The target is a helix-turn-helix transcriptional regulator from Pseudomonadota.

Target sequence: MAKSYQIDDCPVARTLDLIGERWTLLLLRDLLLHGPRRFQDFQASLPGVAPNTLSARLKTMEDNGLVRREMYSERPPRLEYVLTDKGKSLGPVVKAMREWGSKHR

Starting antibody Fv, with heavy chain (HC) and light chain (LC) each numbered sequentially: VH: EVQLVESGGGLIQPGGSLRLSCVVSGFTVSSYDMSWIRQAPGKGLEWVSVIYISGSIYYADSVKGRFTISRDSSQNTLYLQMNSLRAEDTAVYYCARRYSYFGAWGQGTLVTVSS VL: DIQMTQSPSPLSASVGDRVTITCQASQDVALGFNWYQQKPGKAPKLLIHDIDLLAAGVPSRFSGSGSGTDFTFTISSLQPEDIATYYCQQGFNLPITFGGGTKVEIK

A model of the two together, with the target as the first chain:
């Protein structure tokens, strides 16, 4: 996928290219707090998100190497989303957002 | 205003069965992740099972295949069916409401499994 | 499984002392790390969630810190009512696991 900002040598812009779409940071938050999550777990946590939007966000996160799908059941086959090491490394970013948001209500 | 009240504990012989109930008030049992946590006498806390808002269910390995978590929204109650009980299942069993942590707990019900 | 190693256990201190309890997770638990207080005969009570956020109604003498695998719980000035056992807990991955507990006693 092409990067949307096209700003040379800007680490913040590079970060936003991966996580800047609506919902993405909230999906990361859920995974950082709860670990593996199924699609319906995200729907329950984020009742305002449309299923097609959720699916698109999760695919983009997977394409960007932030999450992967793992099989947790073979009969019937069932999948869950799990943070990669790259995805987990966004923990301090999400934590800083939560700290700032708590302070600036 | 949020309350969780466990019941159904008691003395049972190994191999027996018990069903624990947790009646909740101040919220709907299906609107939160719900969990059972146990504590053997004089010991630490051990997670037993969780049922997520979505209906997804998970168990600790020590109880998998023997215990069944369920909920009934019409009675606003969480259940733990415990089969094939063993001495090591002796504990106080807590019902807890989970969001990302266990923010509300019942006072517990004692299960004693003694030969 | 993520093992949670808590120290010290037990801990004796005087009223007014700064009390520090540490907890080490065997794997990175991201933000899914919490602290509980349990008094004898009572259910556990959440004190701190998401590493360092105080639960509602919890006195400010309690604090949490840490990241990744290493976490610290602090009582800045121990009070008589703080006699309890304290547990760390990770909820990041299944199975959910607790530390072994730290019993805090008055000297």
């Amino acid at each position: 996928m092409a990067k949307s900002y096209q700003i040379d040598d800007c680490p913040v812009a590079r970060t936003l290219d991966l996580i800047g779409e609506r919902w993405t940071l909230l999906l990361l938050r859920d995974l950082l707090l709860h670990g593996p999550r199924r699609f319906q777990d995200f729907q329950a946590s984020l009742p305002g998100v449309a299923p097609n939007t959720l699916s698109a966000r999760l695919k983009t996160m997977e394409d960007n190497g932030l999450v992967r799908r793992e099989m947790y059941s073979e009969r019937p086959p069932r999948l869950e989303y799990v943070l990669t090491d790259k995805g987990k490394s966004l923990g301090p970013v999400v934590k800083a957002m939560r700290e700032w948001g708590s302070k600036h209500r | 205003e949020v309350q969780l009240v466990e019941s159904g504990g008691g003395l049972i012989q190994p191999g027996g069965s018990l069903r624990l109930s947790c009646v909740v008030s101040g919220f709907t049992v299906s609107s939160y992740d719900m969990s059972w946590i146990r504590q053997a006498p004089g010991k630490g806390l051990e997670w037993v099972s969780v049922i997520y808002i979505s209906g997804s269910i998970y168990y600790a390995d020590s109880v998998k295949g023997r215990f069944t978590i369920s909920r009934d929204s019409s009675q606003n109650t969480l259940y733990l069916q415990m089969n094939s009980l063993r001495a090591e299942d002796t504990a106080v069993y807590y019902c807890a409401r989970r969001y990302s942590y266990f923010g509300a707990w019942g006072q517990g019900t004692l299960v004693t499994v003694s030969s | 499984d993520i093992q949670m190693t808590q120290s010290p256990s037990p801990l004796s201190a005087s009223v007014g002392d700064r009390v520090t309890i540490t907890c080490q997770a065997s794997q990175d638990v991201a933000l899914g790390f919490n602290w509980y207080q349990q008094k004898p005969g009572k259910a556990p009570k959440l004190l701190i969630h998401d590493i360092d956020l105080l639960a509602a109604g919890v006195p400010s003498r309690f604090s949490g810190s840490g990241s990744g695998t290493d976490f610290t719980f602090t009582i800045s000035s121990l009070q008589p009512e703080d006699i309890a056992t304290y547990y760390c807990q990770q909820g990041f991955n299944l199975p959910i696991t607790f530390g072994g507990g730290t019993k805090v006693e008055i000297k």

Every structure and every effect on binding described here comes from computation, not from experiment.

The HC Y52K, LC L31H variant is predicted to be about level with the running best, here the starting design, in binding. HC Y52 only grazes target R37 and D41. The lysine forms a salt bridge with D41 but brings its positive charge close to R37, so the effects may cancel. In CDR-L1, the histidine keeps the leucine's backbone hydrogen bond to target L32 and most of its packing, giving up target L33 while reaching the backbone of target G91. Neither mutation is kept.

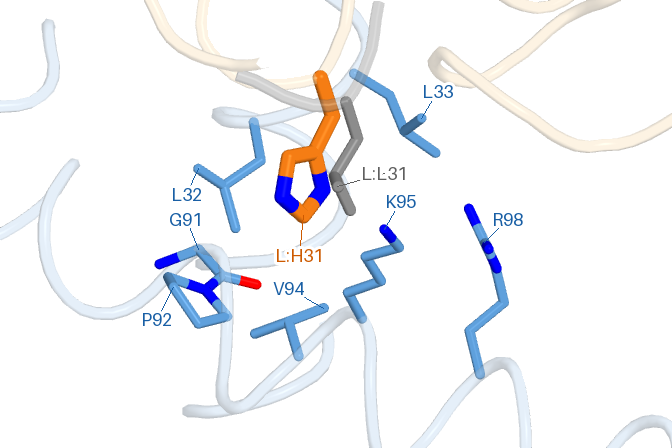
LC L31H beside target L32, L33, G91, V94 and K95, with the old side chain gray, the new one orange and target residues blue. In every panel, a dashed line is a polar contact in that particular model; the text counts only contacts that most of the models share.

The binder bearing LC G91I and F92W is predicted to engage the target less tightly than the running best does. In CDR-L3, G91 lies at the fringe of target L33 and H34, while F92 packs against target L32, G35, L83 and K88 and makes a backbone hydrogen bond to G35. The variant cannot be placed reliably, so its contacts are unknown. The larger indole may not fit the phenyl ring's site, though the branched isoleucine could also be responsible.

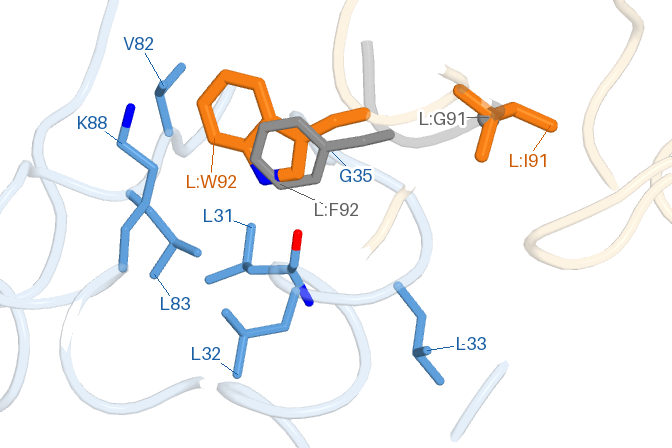
LC F92W and G91I, with target L32, L33, G35, L83 and K88.

The computed verdict on HC Y58W with LC L31Q is sharply reduced binding. HC Y58 hydrogen-bonds to target R38, and LC L31 lies against target L32, L33, V94 and K95. No dependable model of the new complex emerges. Tryptophan lacks the tyrosine hydroxyl, and glutamine puts a flexible amide on a largely greasy patch. The earlier histidine shows that some polarity can be tolerated at LC 31, perhaps because a ring still packs well.

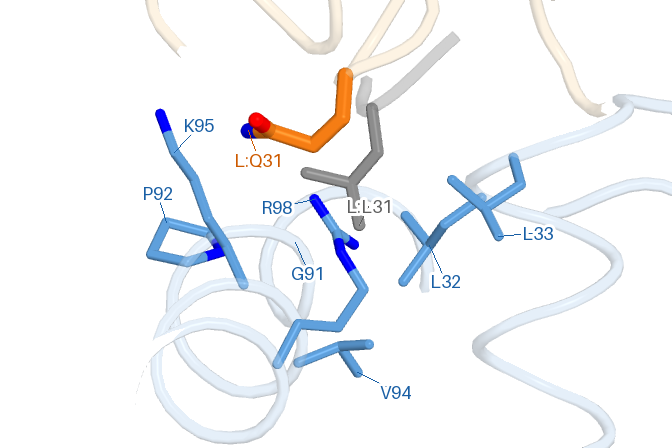
LC L31Q among target L32, L33, G91, V94 and K95.

Under HC S54Y and S56T, the predicted affinity moves downward. These CDR-H2 serines face a polar patch: S54 touches target Q40 and hydrogen-bonds to D41, and S56 hydrogen-bonds to target R38. The variant's binding mode is uncertain. Threonine retains a hydroxyl in much the same place, whereas tyrosine carries its own far from the backbone, so I suspect position 54 more, though the pair cannot be separated.

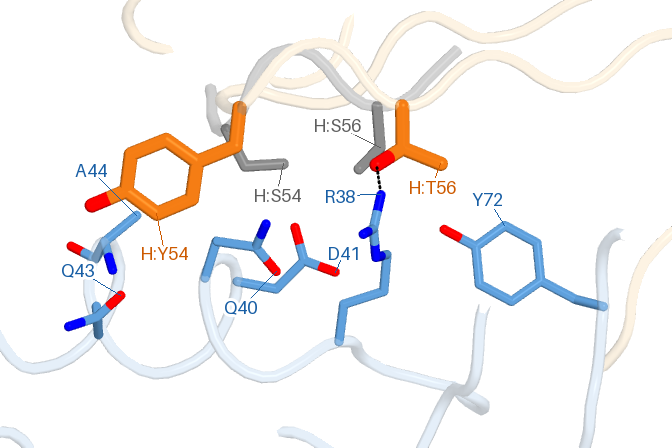
HC S54Y and S56T facing target R38, Q40, D41 and A44.

The HC Y99R, LC G91K variant is predicted to bind about as well as the running best. HC Y99 only brushes target H34, and the arginine finds no lasting partner. The LC lysine skims target L33, H34 and G35, adding little to the glycine's marginal contact. Nearby, HC S100 loses target L33 and the CDR-L2 contacts with target R98 reshuffle. Both mutated positions look peripheral, and LC 91 evidently has room for a long, flexible side chain. The starting design stays in place.

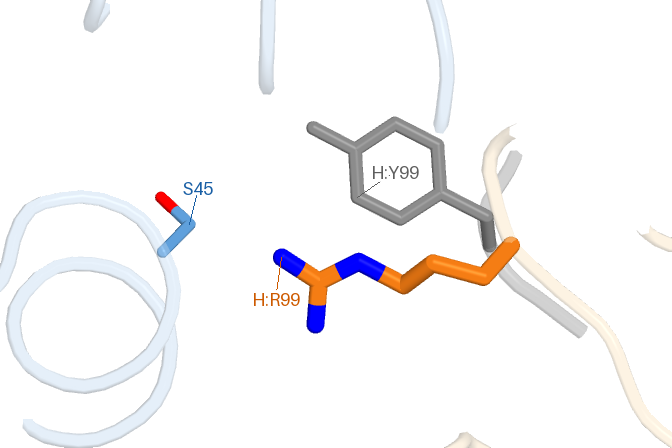
HC Y99R, shown with target S45.

The binder bearing HC S54H and LC D52Y is expected to hold the target less tightly than the running best does. The mutations remove the serine that hydrogen-bonds to target D41 and the aspartate that pairs with target K95. Although LC D52 also sits near the like-charged target E99, any relief from removing it seems insufficient. With no trustworthy structure for the variant, I can only infer that the lost salt bridge, a ring at HC 54, or both are costly.

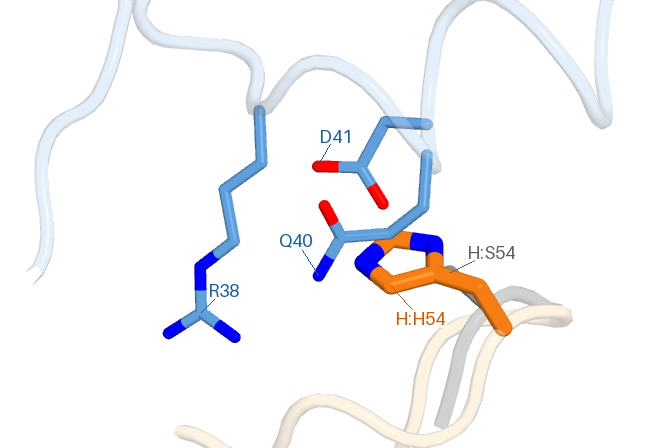
HC S54H near target R38, Q40 and D41, with the variant laid onto the earlier design's pose.

For HC Y52E with S100F, the computed verdict is greatly improved binding. The glutamate turns the tyrosine's glancing contact into a salt bridge with target R37, although it lies near target D41. In CDR-H3, the serine reached only target L33, whereas the phenylalanine spreads across R29, L33 and H34 on the target helix. HC Y58 loses its hydrogen bond to target R38, and HC S54 its packing on target Q40. Charge pairing and the extra buried surface probably outweigh those losses, in unknown shares. Both mutations are carried forward in the new running best.

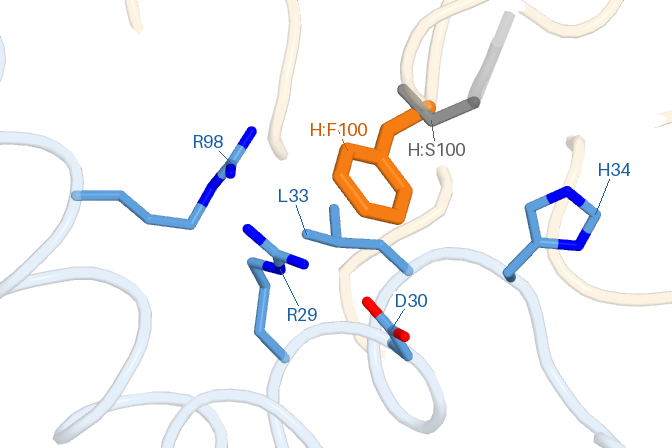
HC S100F with target R29, D30, L33, H34 and R98.

With HC S54A and S56A, the modelled affinity falls. Alanine 54 rests against target Q40 but cannot make the serine's hydrogen bond to D41, and alanine 56 hardly reaches target R38, its predecessor's partner. Since these mutations simply remove the hydroxyls, the result suggests that smallness alone is not enough here and that at least one of the serines earns its place by hydrogen bonding.

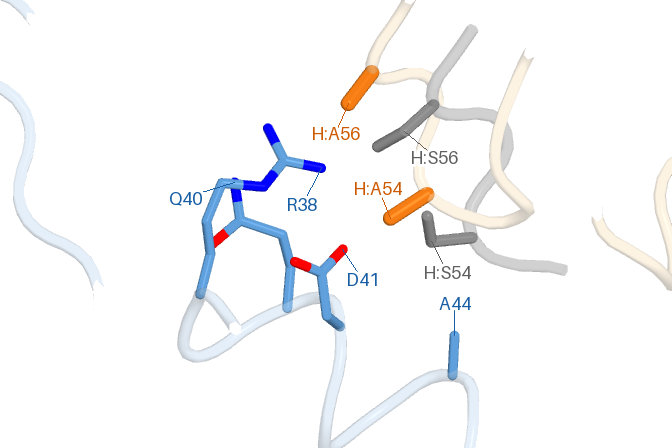
HC S54A and S56A opposite target R38, Q40, D41 and A44.

The HC F100L, LC F92L variant is predicted to be a much weaker binder than the running best. HC F100 covers target R29, L33 and H34, and LC F92 lies against target L32 and G35. The double leucine variant has no well-defined position on the target. Leucine is hydrophobic too, but it is shorter and has no flat face, so ring shape and reach probably matter at one or both sites.

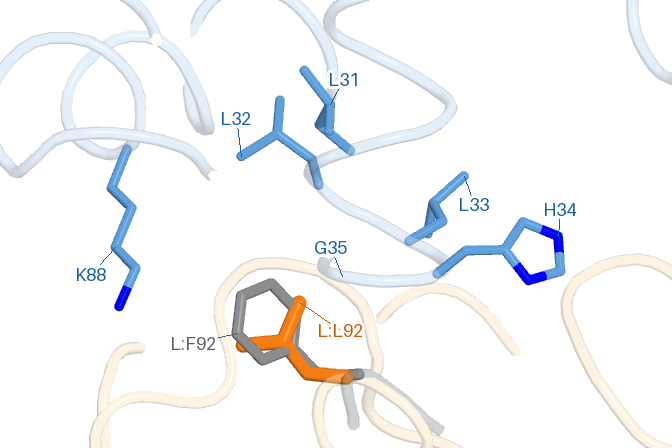
LC F92L beside target L32, L33, H34, G35 and K88.

The binder bearing HC E52Y and LC F92Y is predicted to grip the target less tightly than the running best does. Restoring the HC tyrosine gives up the salt bridge with target R37 for a faint touch on R37 and D41. The LC tyrosine preserves the phenylalanine's packing on target L32 and G35 and its backbone hydrogen bond, and also touches target K88. New contacts from the CDR-H2 serines to target Q40 do not make up the difference. The lost salt bridge is the likelier cause, though a cost from the added LC hydroxyl is not excluded.

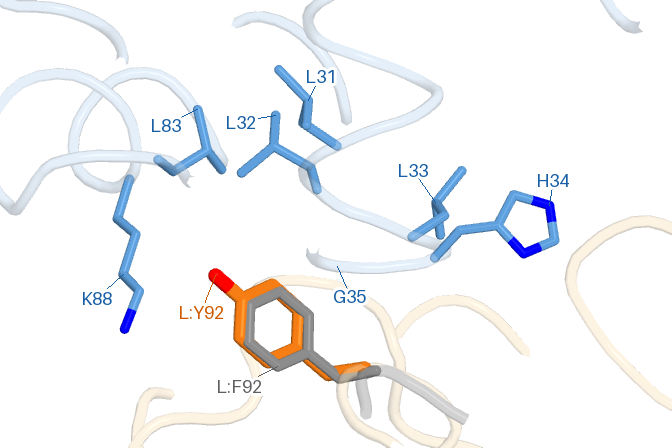
LC F92Y with target L32, G35, L83 and K88.

The computed verdict on LC A30S with L53W is a large reduction in binding. LC A30 sits against target L32, and LC L53 against target E99. The model cannot settle on an arrangement for this variant. Serine places a hydroxyl against a hydrophobic side chain, and tryptophan may crowd the charged helix face around target E99. Either could contribute.

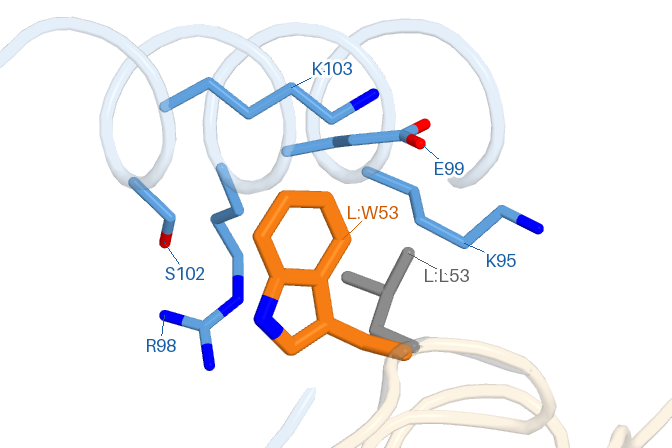
LC L53W near target K95, R98 and E99, with the variant superposed on the earlier design's pose.

Under HC F100Q and LC L53I, the predicted affinity drops steeply. The glutamine still touches target L33 and H34 and gains a hydrogen bond to target R98, but it loses the ring's contact with target R29. LC L31 also slips off target L33, while HC Y58 regains target R38. The isoleucine meets target E99 just as the leucine did. That points toward HC 100, where a hydrogen bond appears to be a poor exchange for aromatic packing.

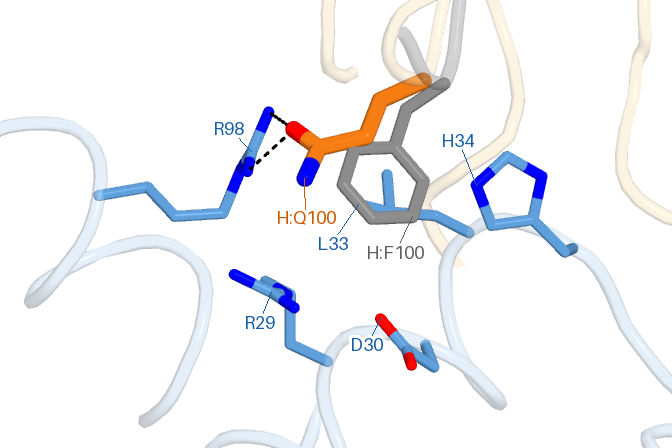
HC F100Q with target R29, D30, L33, H34 and R98.

The LC D50V, L53E variant is predicted to be a stronger binder than the running best. The aspartate touched target K95 and formed a salt bridge with target R98. Valine gives up that bridge but packs against both residues and target L33. Meanwhile the glutamate, replacing a leucine that rested on target E99, forms salt bridges with K95 and R98. The two seem complementary, with a nonpolar group against the aliphatic stems of the basic residues and a carboxylate at their tips. The gain comes despite HC R98 losing its hydrogen bond to target H34 and LC D52 again lying near target E99. Both mutations join the running best.

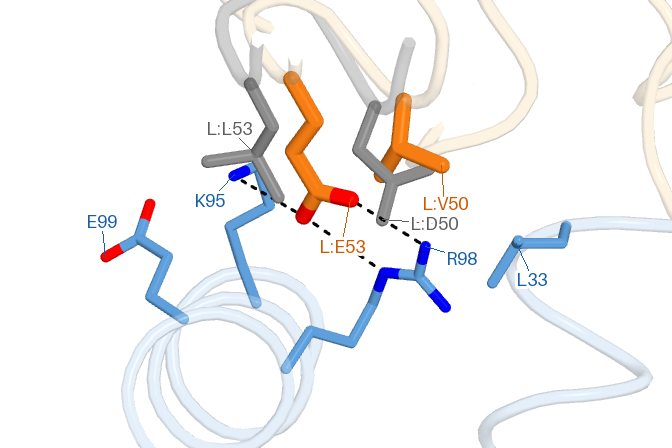
LC D50V and L53E with target L33, K95, R98 and E99.

The binder bearing LC L31F and G91S is expected to engage the target less tightly than the running best does. The phenylalanine keeps the backbone hydrogen bond to target L32 and the contacts with target G91 and K95, and it picks up P92, but it loses the leucine's packing on target L32, L33 and V94. The serine gains a hydrogen bond to the backbone of target L33, which the glycine only skirted. The larger ring seems to sit less well in the hydrophobic patch, and the new bond apparently does not compensate.

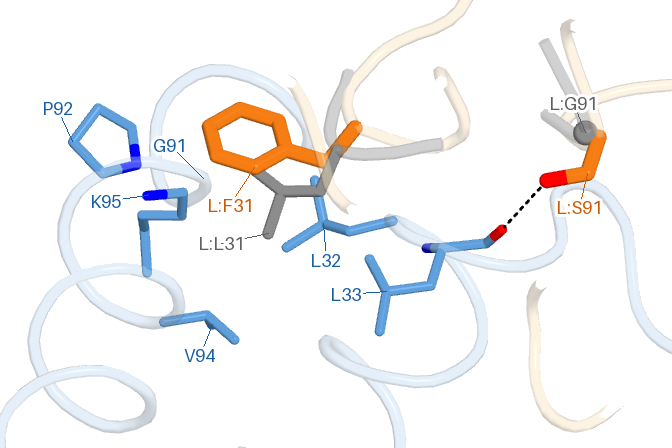
LC L31F and G91S with target L32, L33, G91, P92, V94 and K95.

For LC E53D with F92K, the computed verdict is much weaker binding. Aspartate, shorter than glutamate by a methylene, keeps the salt bridge to target R98 but no longer reaches target K95, which LC V50 also loses. The lysine forfeits the ring's packing on target L32, G35, L83 and K88, along with the backbone hydrogen bond, and sets a positive charge near K88. LC H49 gains a hydrogen bond to target R98, to little avail. Both mutations look harmful, the lysine probably more so.

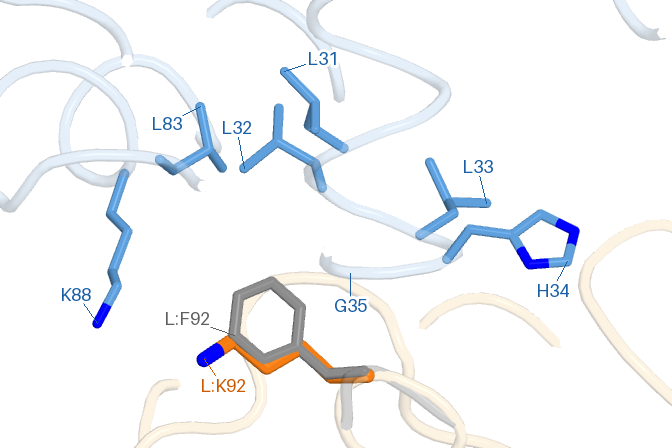
LC F92K with target L32, G35, L83 and K88.

With HC F100S and LC F92Y, the modelled affinity moves downward. In the running best, HC F100 covers target R29, D30, L33 and H34, whereas the serine only touches L33 and hydrogen-bonds to H34. HC D33 also loses its bond to target H34, and LC L31 its contact with target L33. The LC tyrosine keeps most of the phenylalanine's contacts but misses target L83. Losing the HC ring is the natural explanation, but LC F92Y also accompanied the earlier reversion at HC 52, so it could contribute to both declines.

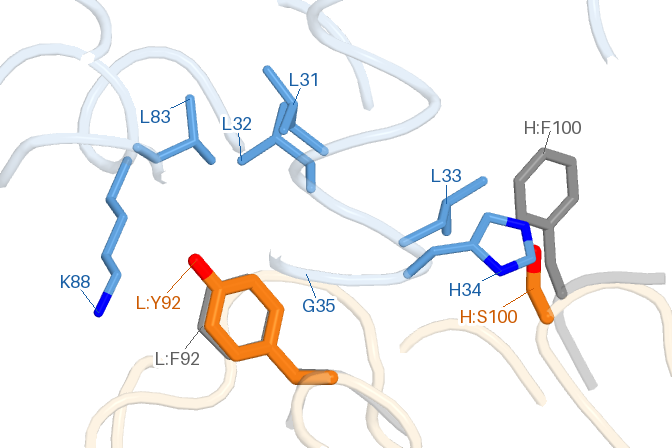
LC F92Y and HC F100S, with target L32, L33, H34, G35, L83 and K88.

The HC R98Y, LC V50D variant is predicted to bind far more weakly than the running best. HC R98 now makes only slight contact with target H34, while LC V50 packs against target L33, K95 and R98. No reliable complex is obtained. Aspartate was tolerated at LC 50 earlier, but it now joins both LC D52 and E53, so crowded negative charge may add to the lost packing. The HC arginine might also support the shape of CDR-H3, which its target contacts would not reveal.

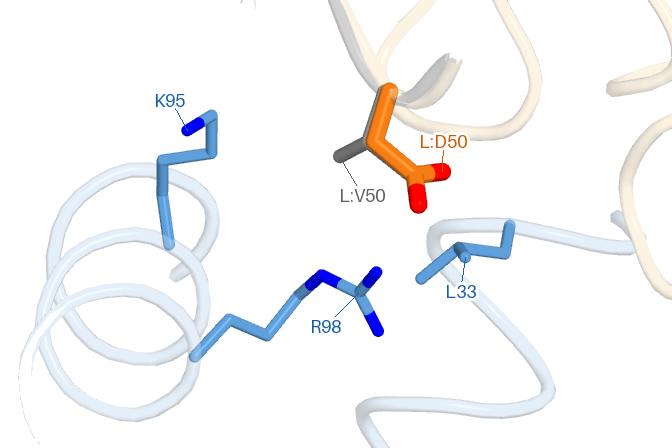
LC V50D near target L33, K95 and R98, with the variant overlaid on the earlier design's pose.

The binder bearing LC A30H and E53W is predicted to engage the target much less tightly than the running best does. Histidine replaces the small alanine against target L32, and tryptophan removes the carboxylate that pairs with target K95 and R98. Where this variant would sit is unclear. Lost charge pairing and added bulk are both plausible causes, and because each tryptophan at LC 53 has come with a mutation at LC 30, the positions cannot be judged apart.

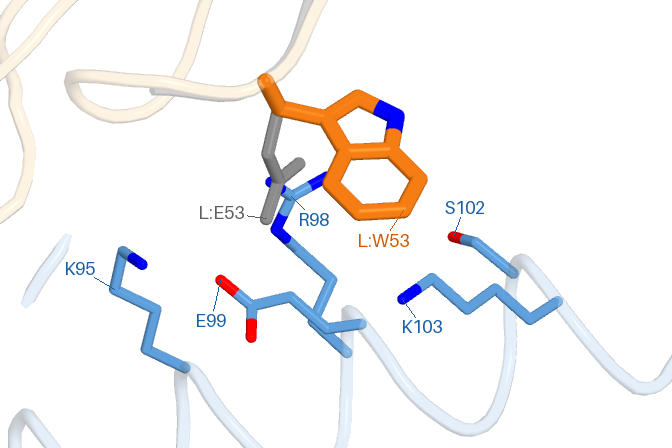
LC E53W with target K95, R98, E99, S102 and K103.

The best design overall carries HC Y52E and S100F with LC D50V and L53E. It is predicted to bind far better than the starting design, and its interface is modelled with confidence.

Final sequence: VH: EVQLVESGGGLIQPGGSLRLSCVVSGFTVSSYDMSWIRQAPGKGLEWVSVIEISGSIYYADSVKGRFTISRDSSQNTLYLQMNSLRAEDTAVYYCARRYFYFGAWGQGTLVTVSS VL: DIQMTQSPSPLSASVGDRVTITCQASQDVALGFNWYQQKPGKAPKLLIHVIDELAAGVPSRFSGSGSGTDFTFTISSLQPEDIATYYCQQGFNLPITFGGGTKVEIK

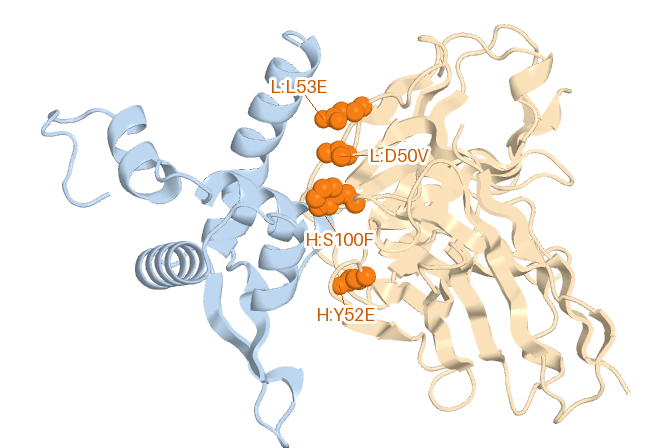
The whole final complex, with the target pale blue, the binder pale orange and the side chains that differ from the start as orange spheres.

Against this target, the predictions favor a hydrophobic center around target L32 and L33, flanked by well-matched polar groups. They favor phenylalanine at HC 100, across target R29 to H34, and at LC 92, against target L32, G35, L83 and K88. Alanine at LC 30, leucine at LC 31 and valine at LC 50 complete the packing, while the backbones of LC 31, 32 and 92 hydrogen-bond to target L32 and G35. On one flank, target R37 suits a glutamate at HC 52, and target R38 and D41 suit the hydroxyls of HC S54, S56 and Y58. On the other, target K95 and R98 suit a glutamate at LC 53, long enough to reach both, with LC D52 also pairing with K95.

Since the mutations all came in pairs, these preferences are inferences. The predictions argue against replacing either phenylalanine with a smaller or polar side chain, placing a positive charge beside target K88, stripping the CDR-H2 hydroxyls, and putting bulky rings at HC 54 or LC 53. Long basic side chains at the peripheral HC 99 and LC 91 bring no predicted gain.